# Shaping a minibinder for a deaminase-reductase domain protein

How can a small helical protein cover a patch of methionines, prolines and aromatic rings while also satisfying the charged loops around it? That is the problem posed by this target, a bacterial bifunctional deaminase-reductase C-terminal domain-containing protein from Alphaproteobacteria. All structures and binding effects here are computed, not measured, and may be mistaken.

Target: MIAALQVSLDGYTRGPEGEQDWVSSWADALGLIDDVDVFVIGAGMYPGYGMFWEAIHRDPKALAPFMERPPTPPEIAYAEQASRTPHVVMSRTLQEAPWPNARIVRDLKTLAAIKAEPGKNIYVAGGATLVRNLLNEGLIDELRLIVHPIALGGGQSLFGGLKKPLELTLAGSRATQEGRVVLTYRT

Starting 66-residue binder: PSEEEIREGIEEARRLAKKYGVKVSEESFEKLFRLYARVFKNDPMEDIVEKVIDFLQEWYFNYGKN

The two are predicted to dock like this:
Amino acid sequence: MIAALQVSLDGYTRGPEGEQDWVSSWADALGLIDDVDVFVIGAGMYPGYGMFWEAIHRDPKALAPFMERPPTPPEIAYAEQASRTPHVVMSRTLQEAPWPNARIVRDLKTLAAIKAEPGKNIYVAGGATLVRNLLNEGLIDELRLIVHPIALGGGQSLFGGLKKPLELTLAGSRATQEGRVVLTYRT
Amino acid sequence: PSEEEIREGIEEARRLAKKYGVKVSEESFEKLFRLYARVFKNDPMEDIVEKVIDFLQEWYFNYGKN
């Protein structure tokens, strides 16, 4: 199970007021999600995520929802990938899954059983709260971090609430243009 | 939730979106909010508002600010 997150140098996903204006490019996150058999997504993100990507897939020449511009080629490619790929939606309270190829999963035991199935590349599409929860439950196998050249000094910590140190194995590192570093760690 | 509760929730969510500097068309915002209110129909309105705002902050600053 793979997750990718954008973080500050000092390990925050949002500033103290929920600020994410320091995130300079999400395209780096799209480039980390090749060969996905199943997406896992939090219920808080799922309805808006689906509205956005389904609209792009349905009509890639129109203005995307919430945007003043047409979608880019990477966005169109992701919308196509997402449309054909099963999604597991983690929720105790979600009453329906309005987008196709979605399954509501209400507990981590069921998610762990899905993860145990052989030969699946499982990607956590987000959000940051779900990734943090899955890290704390030991369900993330690989963590891909896009480290931004900023220290926030506070906010929503990626590793907040760890009960003990989590030891990681470095699997890759790559500096990008504009001072970001993509780190890949295995748990 | 009742139509009155939904409209009150839209107003609160719009106030928070403005506070956080999120720019989204009024039509898209109302569509999004009504989708969340439908699929989380058993959630308290304050939780529905929070979910919409959390989505918009993560989406807008990661994907939509350009």

Mutations are always in the binder. Each candidate is compared with the baseline, the best design so far.

## 1. Phe55→Trp/Glu58→Tyr

Problem: What does Phe55→Trp/Glu58→Tyr do in helix 3?

Solution: It brings a predicted gain and becomes the baseline. Trp55 keeps the packing against target Met45, Gly48 and Tyr49, and trades Phe66 for Phe52. Tyr58 stays on target Met45 but gives up a salt bridge to Arg14. Larger rings may cover this nonpolar patch better, though neither mutation is tested alone.

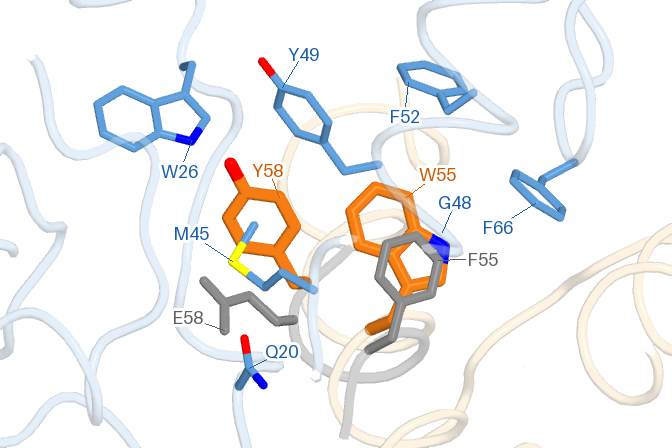
Phe55→Trp/Glu58→Tyr near target Met45, Tyr49 and Phe52, with old side chains gray, new ones orange and target residues blue. In every panel, a dashed line is a polar contact in that particular model; the text goes by what most predictions agree on, which may be fewer bonds.

## 2. Phe40→Asp/Gln57→Glu/Tyr63→Leu

Problem: How does Phe40→Asp/Gln57→Glu/Tyr63→Leu fare?

Solution: The calculation strongly disfavors it. In the loop after helix 2, Asp40 leaves target Ala43 and Pro47 and hydrogen-bonds to Thr93. Glu57 swaps bonds to the target backbone for a salt bridge with Arg14. Leu63 meets target Trp26 but loses Leu30, Trp53 and Glu75. The new contacts apparently cannot repay these losses.

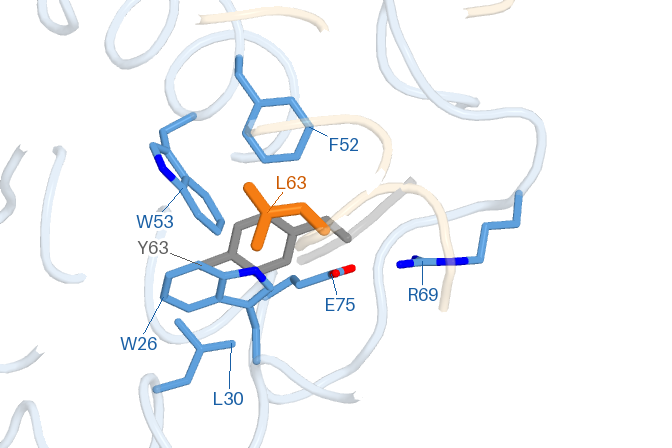
Tyr63→Leu near target Trp26, Phe52, Trp53 and Glu75.

## 3. Leu35→Val/Lys41→Phe

Problem: What follows from Leu35→Val/Lys41→Phe, in helix 2 and the next loop?

Solution: Affinity is expected to fall. Leu35 rests on target Pro47 and Met51, whereas the shorter valine only grazes Pro47 and Trp99. Phe41 touches target Gln95 just as lysine does, so it may offer little compensation.

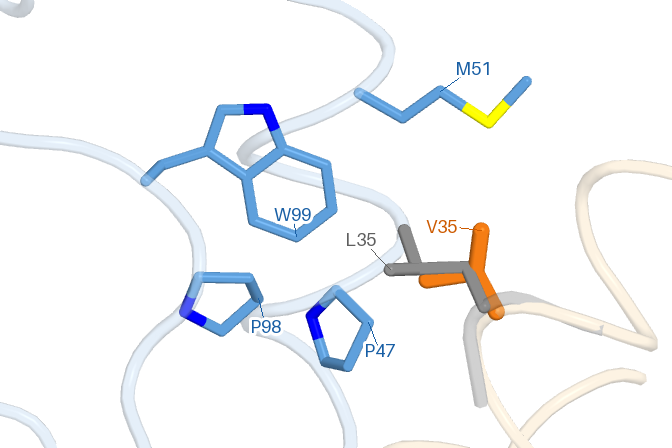
Leu35→Val near target Pro47, Met51 and Trp99.

## 4. Asp54→Ser/Phe61→Tyr

Problem: How does helix 3 respond to Asp54→Ser/Phe61→Tyr?

Solution: Predicted affinity is essentially unchanged, and the baseline stays. Ser54 replaces the salt bridge to target Arg14 with a hydrogen bond, while Tyr61 preserves ring packing on Gln20 and Asp21. The salt bridge seems dispensable in this pairing.

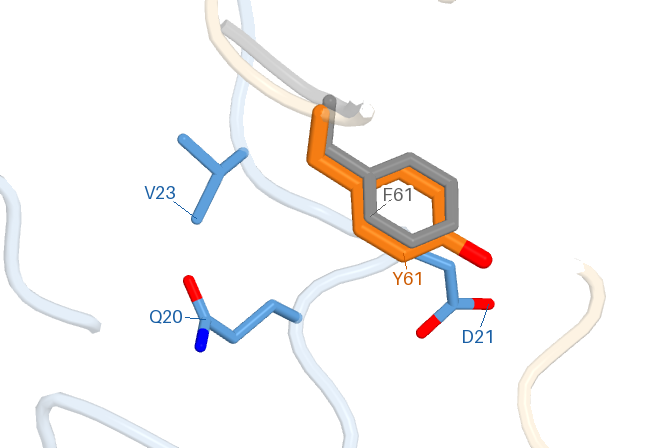
Phe61→Tyr beside target Gln20, Asp21 and Val23.

## 5. Tyr20→Phe/Trp59→Val

Problem: What is the effect of Tyr20→Phe/Trp59→Val, in helices 1 and 3?

Solution: The calculation favors it, making it the baseline. Phe20 loses a hydrogen bond to the backbone of target Glu17 but stays on Glu19. Val59 retains target Phe52 and Phe66 while releasing Met67. Binder Leu56 and Tyr60 now reach target Phe66 and Glu68, respectively, so the smaller valine may let helix 3 settle.

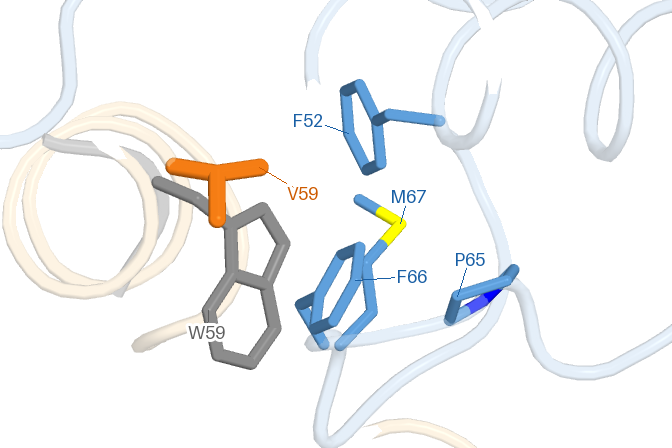
Trp59→Val near target Phe52, Phe66 and Met67.

## 6. Ser28→Thr/Phe29→Leu/Glu30→Asp

Problem: What happens with Ser28→Thr/Phe29→Leu/Glu30→Asp in helix 2?

Solution: This is expected to enhance affinity and is carried forward. Thr28, with its extra methyl, touches target Pro65 as well as Phe66. Binder Lys23 also gains a salt bridge to target Glu68. Positions 29 and 30 have no lasting target contact before or after, so any contribution from them is probably indirect.

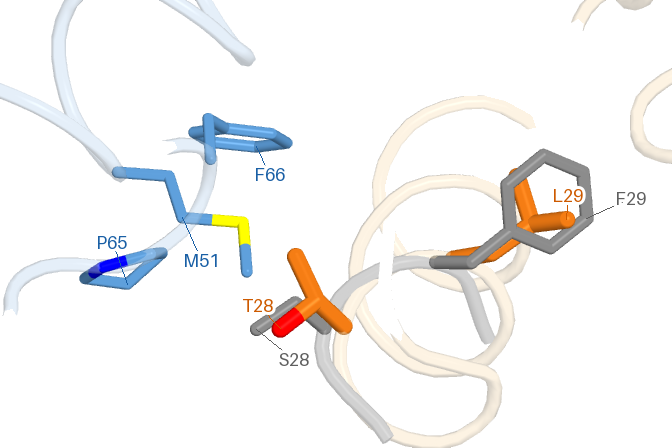
Ser28→Thr/Phe29→Leu with target Met51, Pro65 and Phe66.

## 7. Asn62→Phe/Lys65→Arg

Problem: How does Asn62→Phe/Lys65→Arg play out near the C-terminus?

Solution: The result is a predicted loss. Phe62 packs against target Gln6, Val23 and Trp26 but cannot make asparagine's side-chain hydrogen bonds to Gln6 and Trp26. Arg65 bonds to the target backbone at Asp21 and Val23, yet the Lys23 salt bridge disappears. Position 62 may need a polar group.

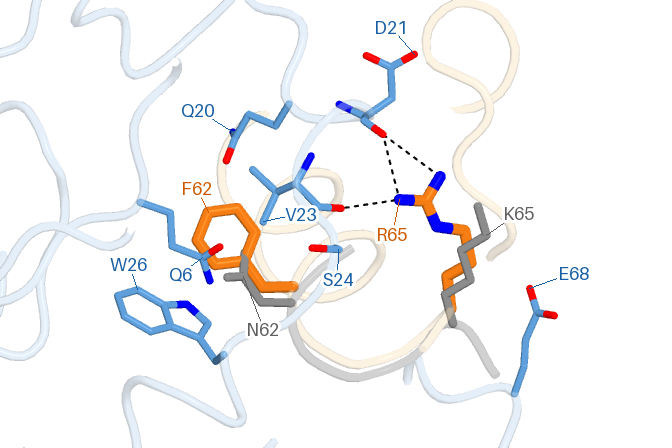
Asn62→Phe/Lys65→Arg near target Gln6, Asp21, Val23 and Trp26.

## 8. Phe40→Met/Asp54→His/Lys65→Leu

Problem: What comes of Phe40→Met/Asp54→His/Lys65→Leu?

Solution: A large loss is predicted. Met40 abandons target Ala43 and Pro47 and merely brushes Leu94. His54 loses the salt bridge to target Arg14, while Leu65 adds packing on Phe66, Met67 and Arg69. Since candidate 4 tolerates losing that bridge, the missing ring or histidine's bulk are likelier causes.

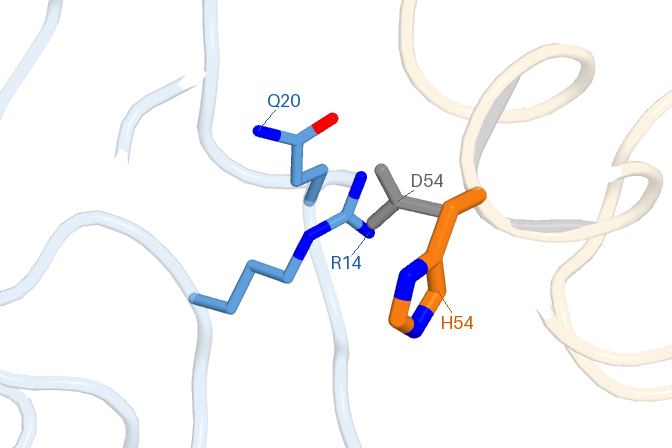
Asp54→His beside target Arg14 and Gln20.

## 9. Lys51→Arg/Phe61→Leu/Tyr63→Ile

Problem: Where does Lys51→Arg/Phe61→Leu/Tyr63→Ile leave helix 3?

Solution: It is disfavored by the calculation. Arg51 touches target Gly44 as lysine does. Leu61 keeps target Asp21 but loses Gln20 and Val23, and Ile63 no longer reaches Trp53 or Glu75. Branched chains seem to cover less here than rings.

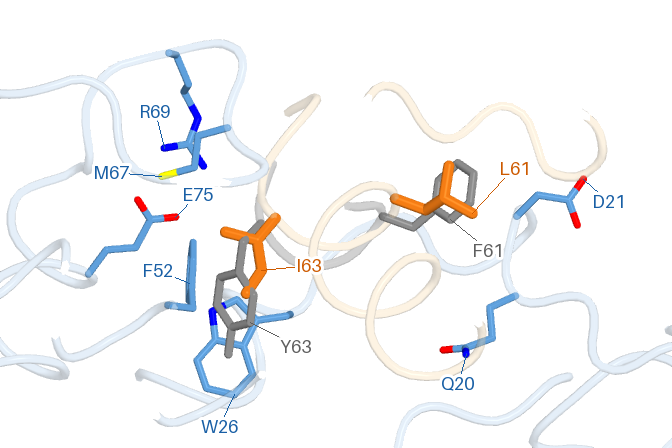
Phe61→Leu/Tyr63→Ile near target Asp21, Trp26, Phe52 and Glu75.

## 10. Tyr60→Phe/Tyr63→Leu

Problem: What does Tyr60→Phe/Tyr63→Leu mean for helix 3?

Solution: It is expected to reduce affinity. Without the hydroxyl, Phe60 loses its hydrogen bond and packing with target Glu68. Leu63 holds target Trp26, Phe52 and Trp53 but misses Glu75. Either tyrosine could account for the difference.

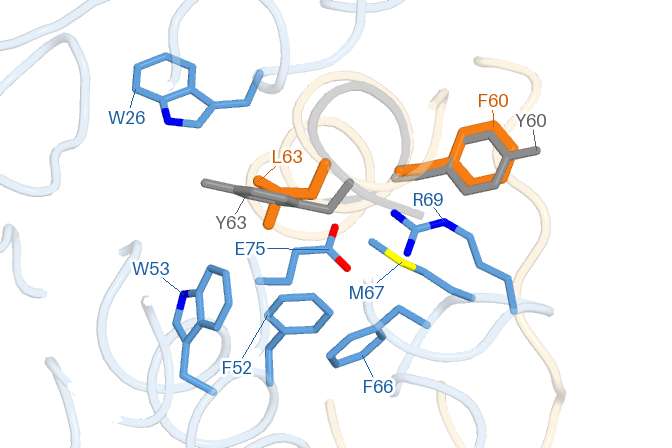
Tyr60→Phe/Tyr63→Leu near target Trp26, Trp53, Phe66 and Glu75.

## 11. Leu32→Glu/Gln57→Leu

Problem: How does Leu32→Glu/Gln57→Leu perform, in helices 2 and 3?

Solution: Affinity is expected to drop sharply. Glu32 keeps leucine's neighbors, target Met51 and Phe66, but placing a charge against them is probably costly. Leu57 lacks the amide that bonds to the backbone of target Gly18 and Gln20.

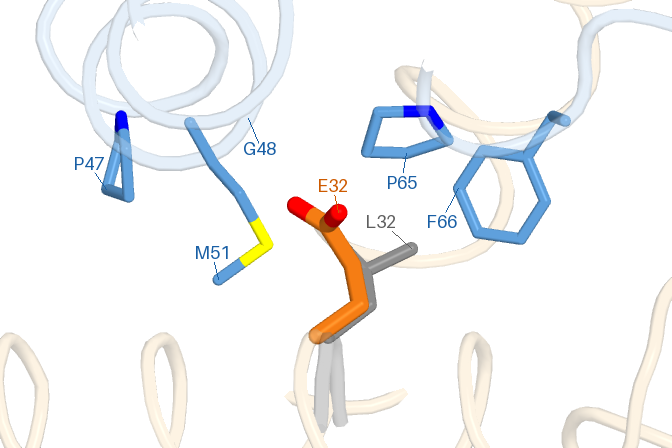
Leu32→Glu near target Met51 and Phe66.

## 12. Trp55→Tyr/Lys65→Glu

Problem: What results from Trp55→Tyr/Lys65→Glu?

Solution: The calculation disfavors the pair. Tyr55 gains a hydrogen bond to the backbone of target Gly48 but loses Phe52, suggesting that tryptophan's breadth matters more. Glu65 loses lysine's faint contact with target Glu68 and Arg69.

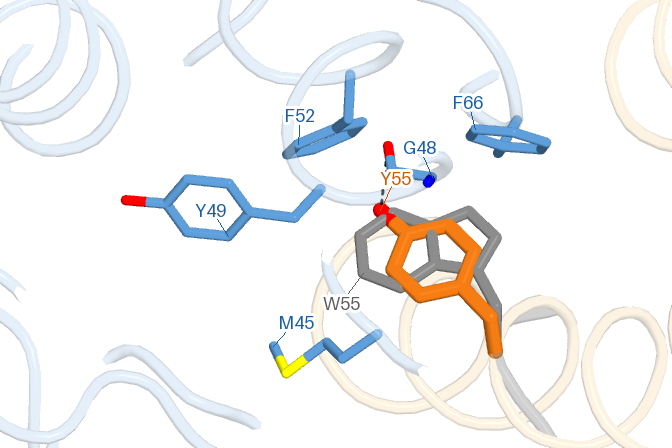
Trp55→Tyr near target Met45, Gly48, Tyr49 and Phe52.

## 13. Val59→Phe/Phe61→Asn

Problem: What does Val59→Phe/Phe61→Asn bring to helix 3?

Solution: It brings a large predicted loss. Phe59 regains target Met67, and Asn61 hydrogen-bonds to Gln20 while leaving Asp21. These contacts alone do not explain the drop. Binder Lys19 and Lys23 lose their salt bridges, perhaps because bulk at 59 shifts the binder.

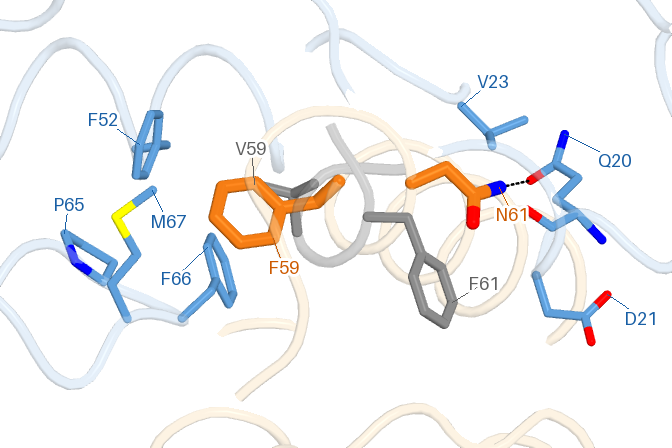
Val59→Phe/Phe61→Asn near target Gln20, Asp21, Phe52 and Met67.

## 14. Phe20→Ile/Tyr58→Gln

Problem: How is Phe20→Ile/Tyr58→Gln judged?

Solution: It is heavily disfavored by the calculation. Ile20 loses hold of target Glu19. Gln58 still touches target Met45 but lacks the hydrogen bond that Tyr58 makes to Trp26 in the current baseline. Both replacements may be too short.

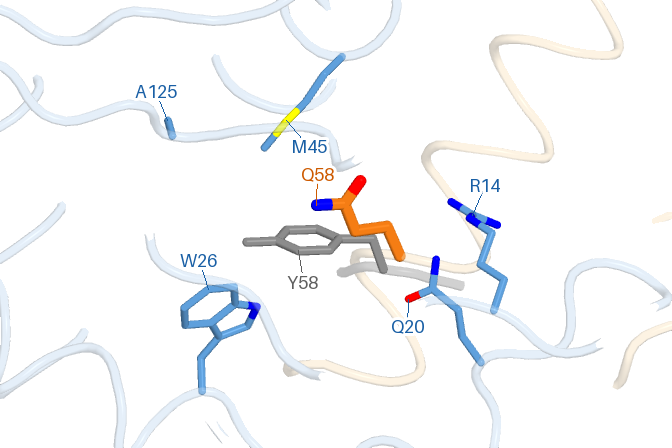
Tyr58→Gln near target Trp26 and Met45.

## 15. Tyr36→His/Val39→Thr/Phe61→Val

Problem: What changes with Tyr36→His/Val39→Thr/Phe61→Val, in helices 2 and 3?

Solution: A loss is predicted. His36 stays on target Pro47 but lacks tyrosine's hydrogen bonds to the Gly44 and Gly48 backbone, probably for want of reach. Thr39 keeps valine's contacts with target Pro47 and Pro98, while Val61 loses Asp21.

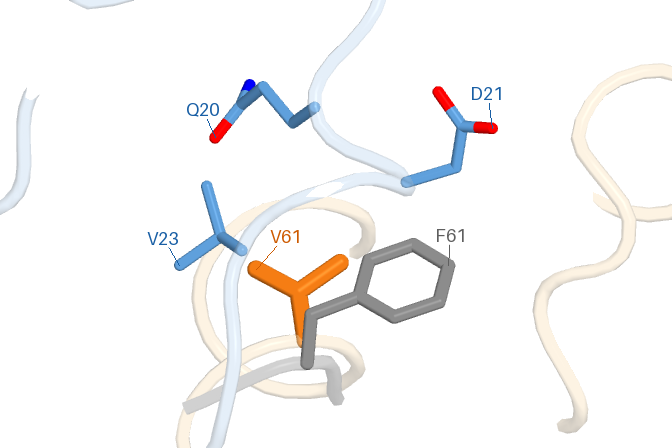
Phe61→Val beside target Gln20, Asp21 and Val23.

## 16. Val39→Phe/Phe40→Val/Tyr58→Asn

Problem: What is the outcome of Val39→Phe/Phe40→Val/Tyr58→Asn?

Solution: It is expected to reduce affinity greatly. Phe39 adds target Tyr46, Leu94 and Trp99 to valine's contacts. However, Val40 has no stable partner, and Asn58 loses target Met45 and Trp26. One new ring apparently cannot replace those two.

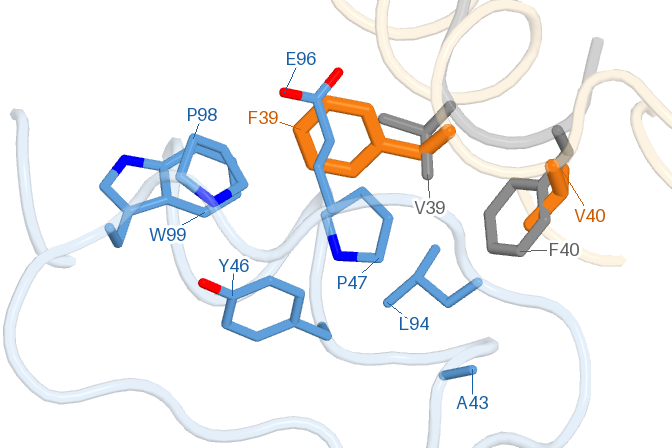
Val39→Phe/Phe40→Val near target Ala43, Pro47, Leu94 and Trp99.

## The resulting design

Candidate 6, which includes the mutations of candidates 1 and 5, is the best overall. The calculation strongly favors it over the start and models its interface with confidence.

Final binder: PSEEEIREGIEEARRLAKKFGVKVSEETLDKLFRLYARVFKNDPMEDIVEKVIDWLQYVYFNYGKN

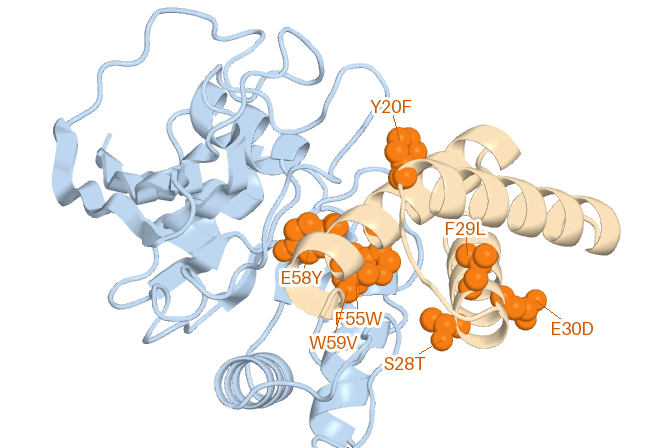
The final complex, with the target pale blue, the binder pale orange and side chains that differ from the start as orange spheres.

## What this target wants

Because mutations come in groups, preferences at single positions are inferences. The predictions favor a nonpolar center: binder Trp55 across target Met45, Tyr49 and Phe52, compact Val59 and Thr28 against Phe66, and Leu32 against Met51. Around target Pro47, they favor Leu35 and Phe40.

They also favor binder rings at the edges: phenylalanine or tyrosine at 61 over target Gln20 and Asp21, Phe20 on Glu19, and Tyr63 reaching Trp53 and Glu75. Hydrogen bonds appear valuable from binder Tyr36 and Gln57 to the target backbone, from Tyr58 and Asn62 to target Trp26, and from Tyr60 to target Glu68.

The predictions argue against a charge at binder position 32, a large ring at 59, smaller replacements for the rings at 40, 58 and 63, and giving up the amides at 57 and 62. An added contact often fails to bring a predicted gain when established ones are lost alongside it.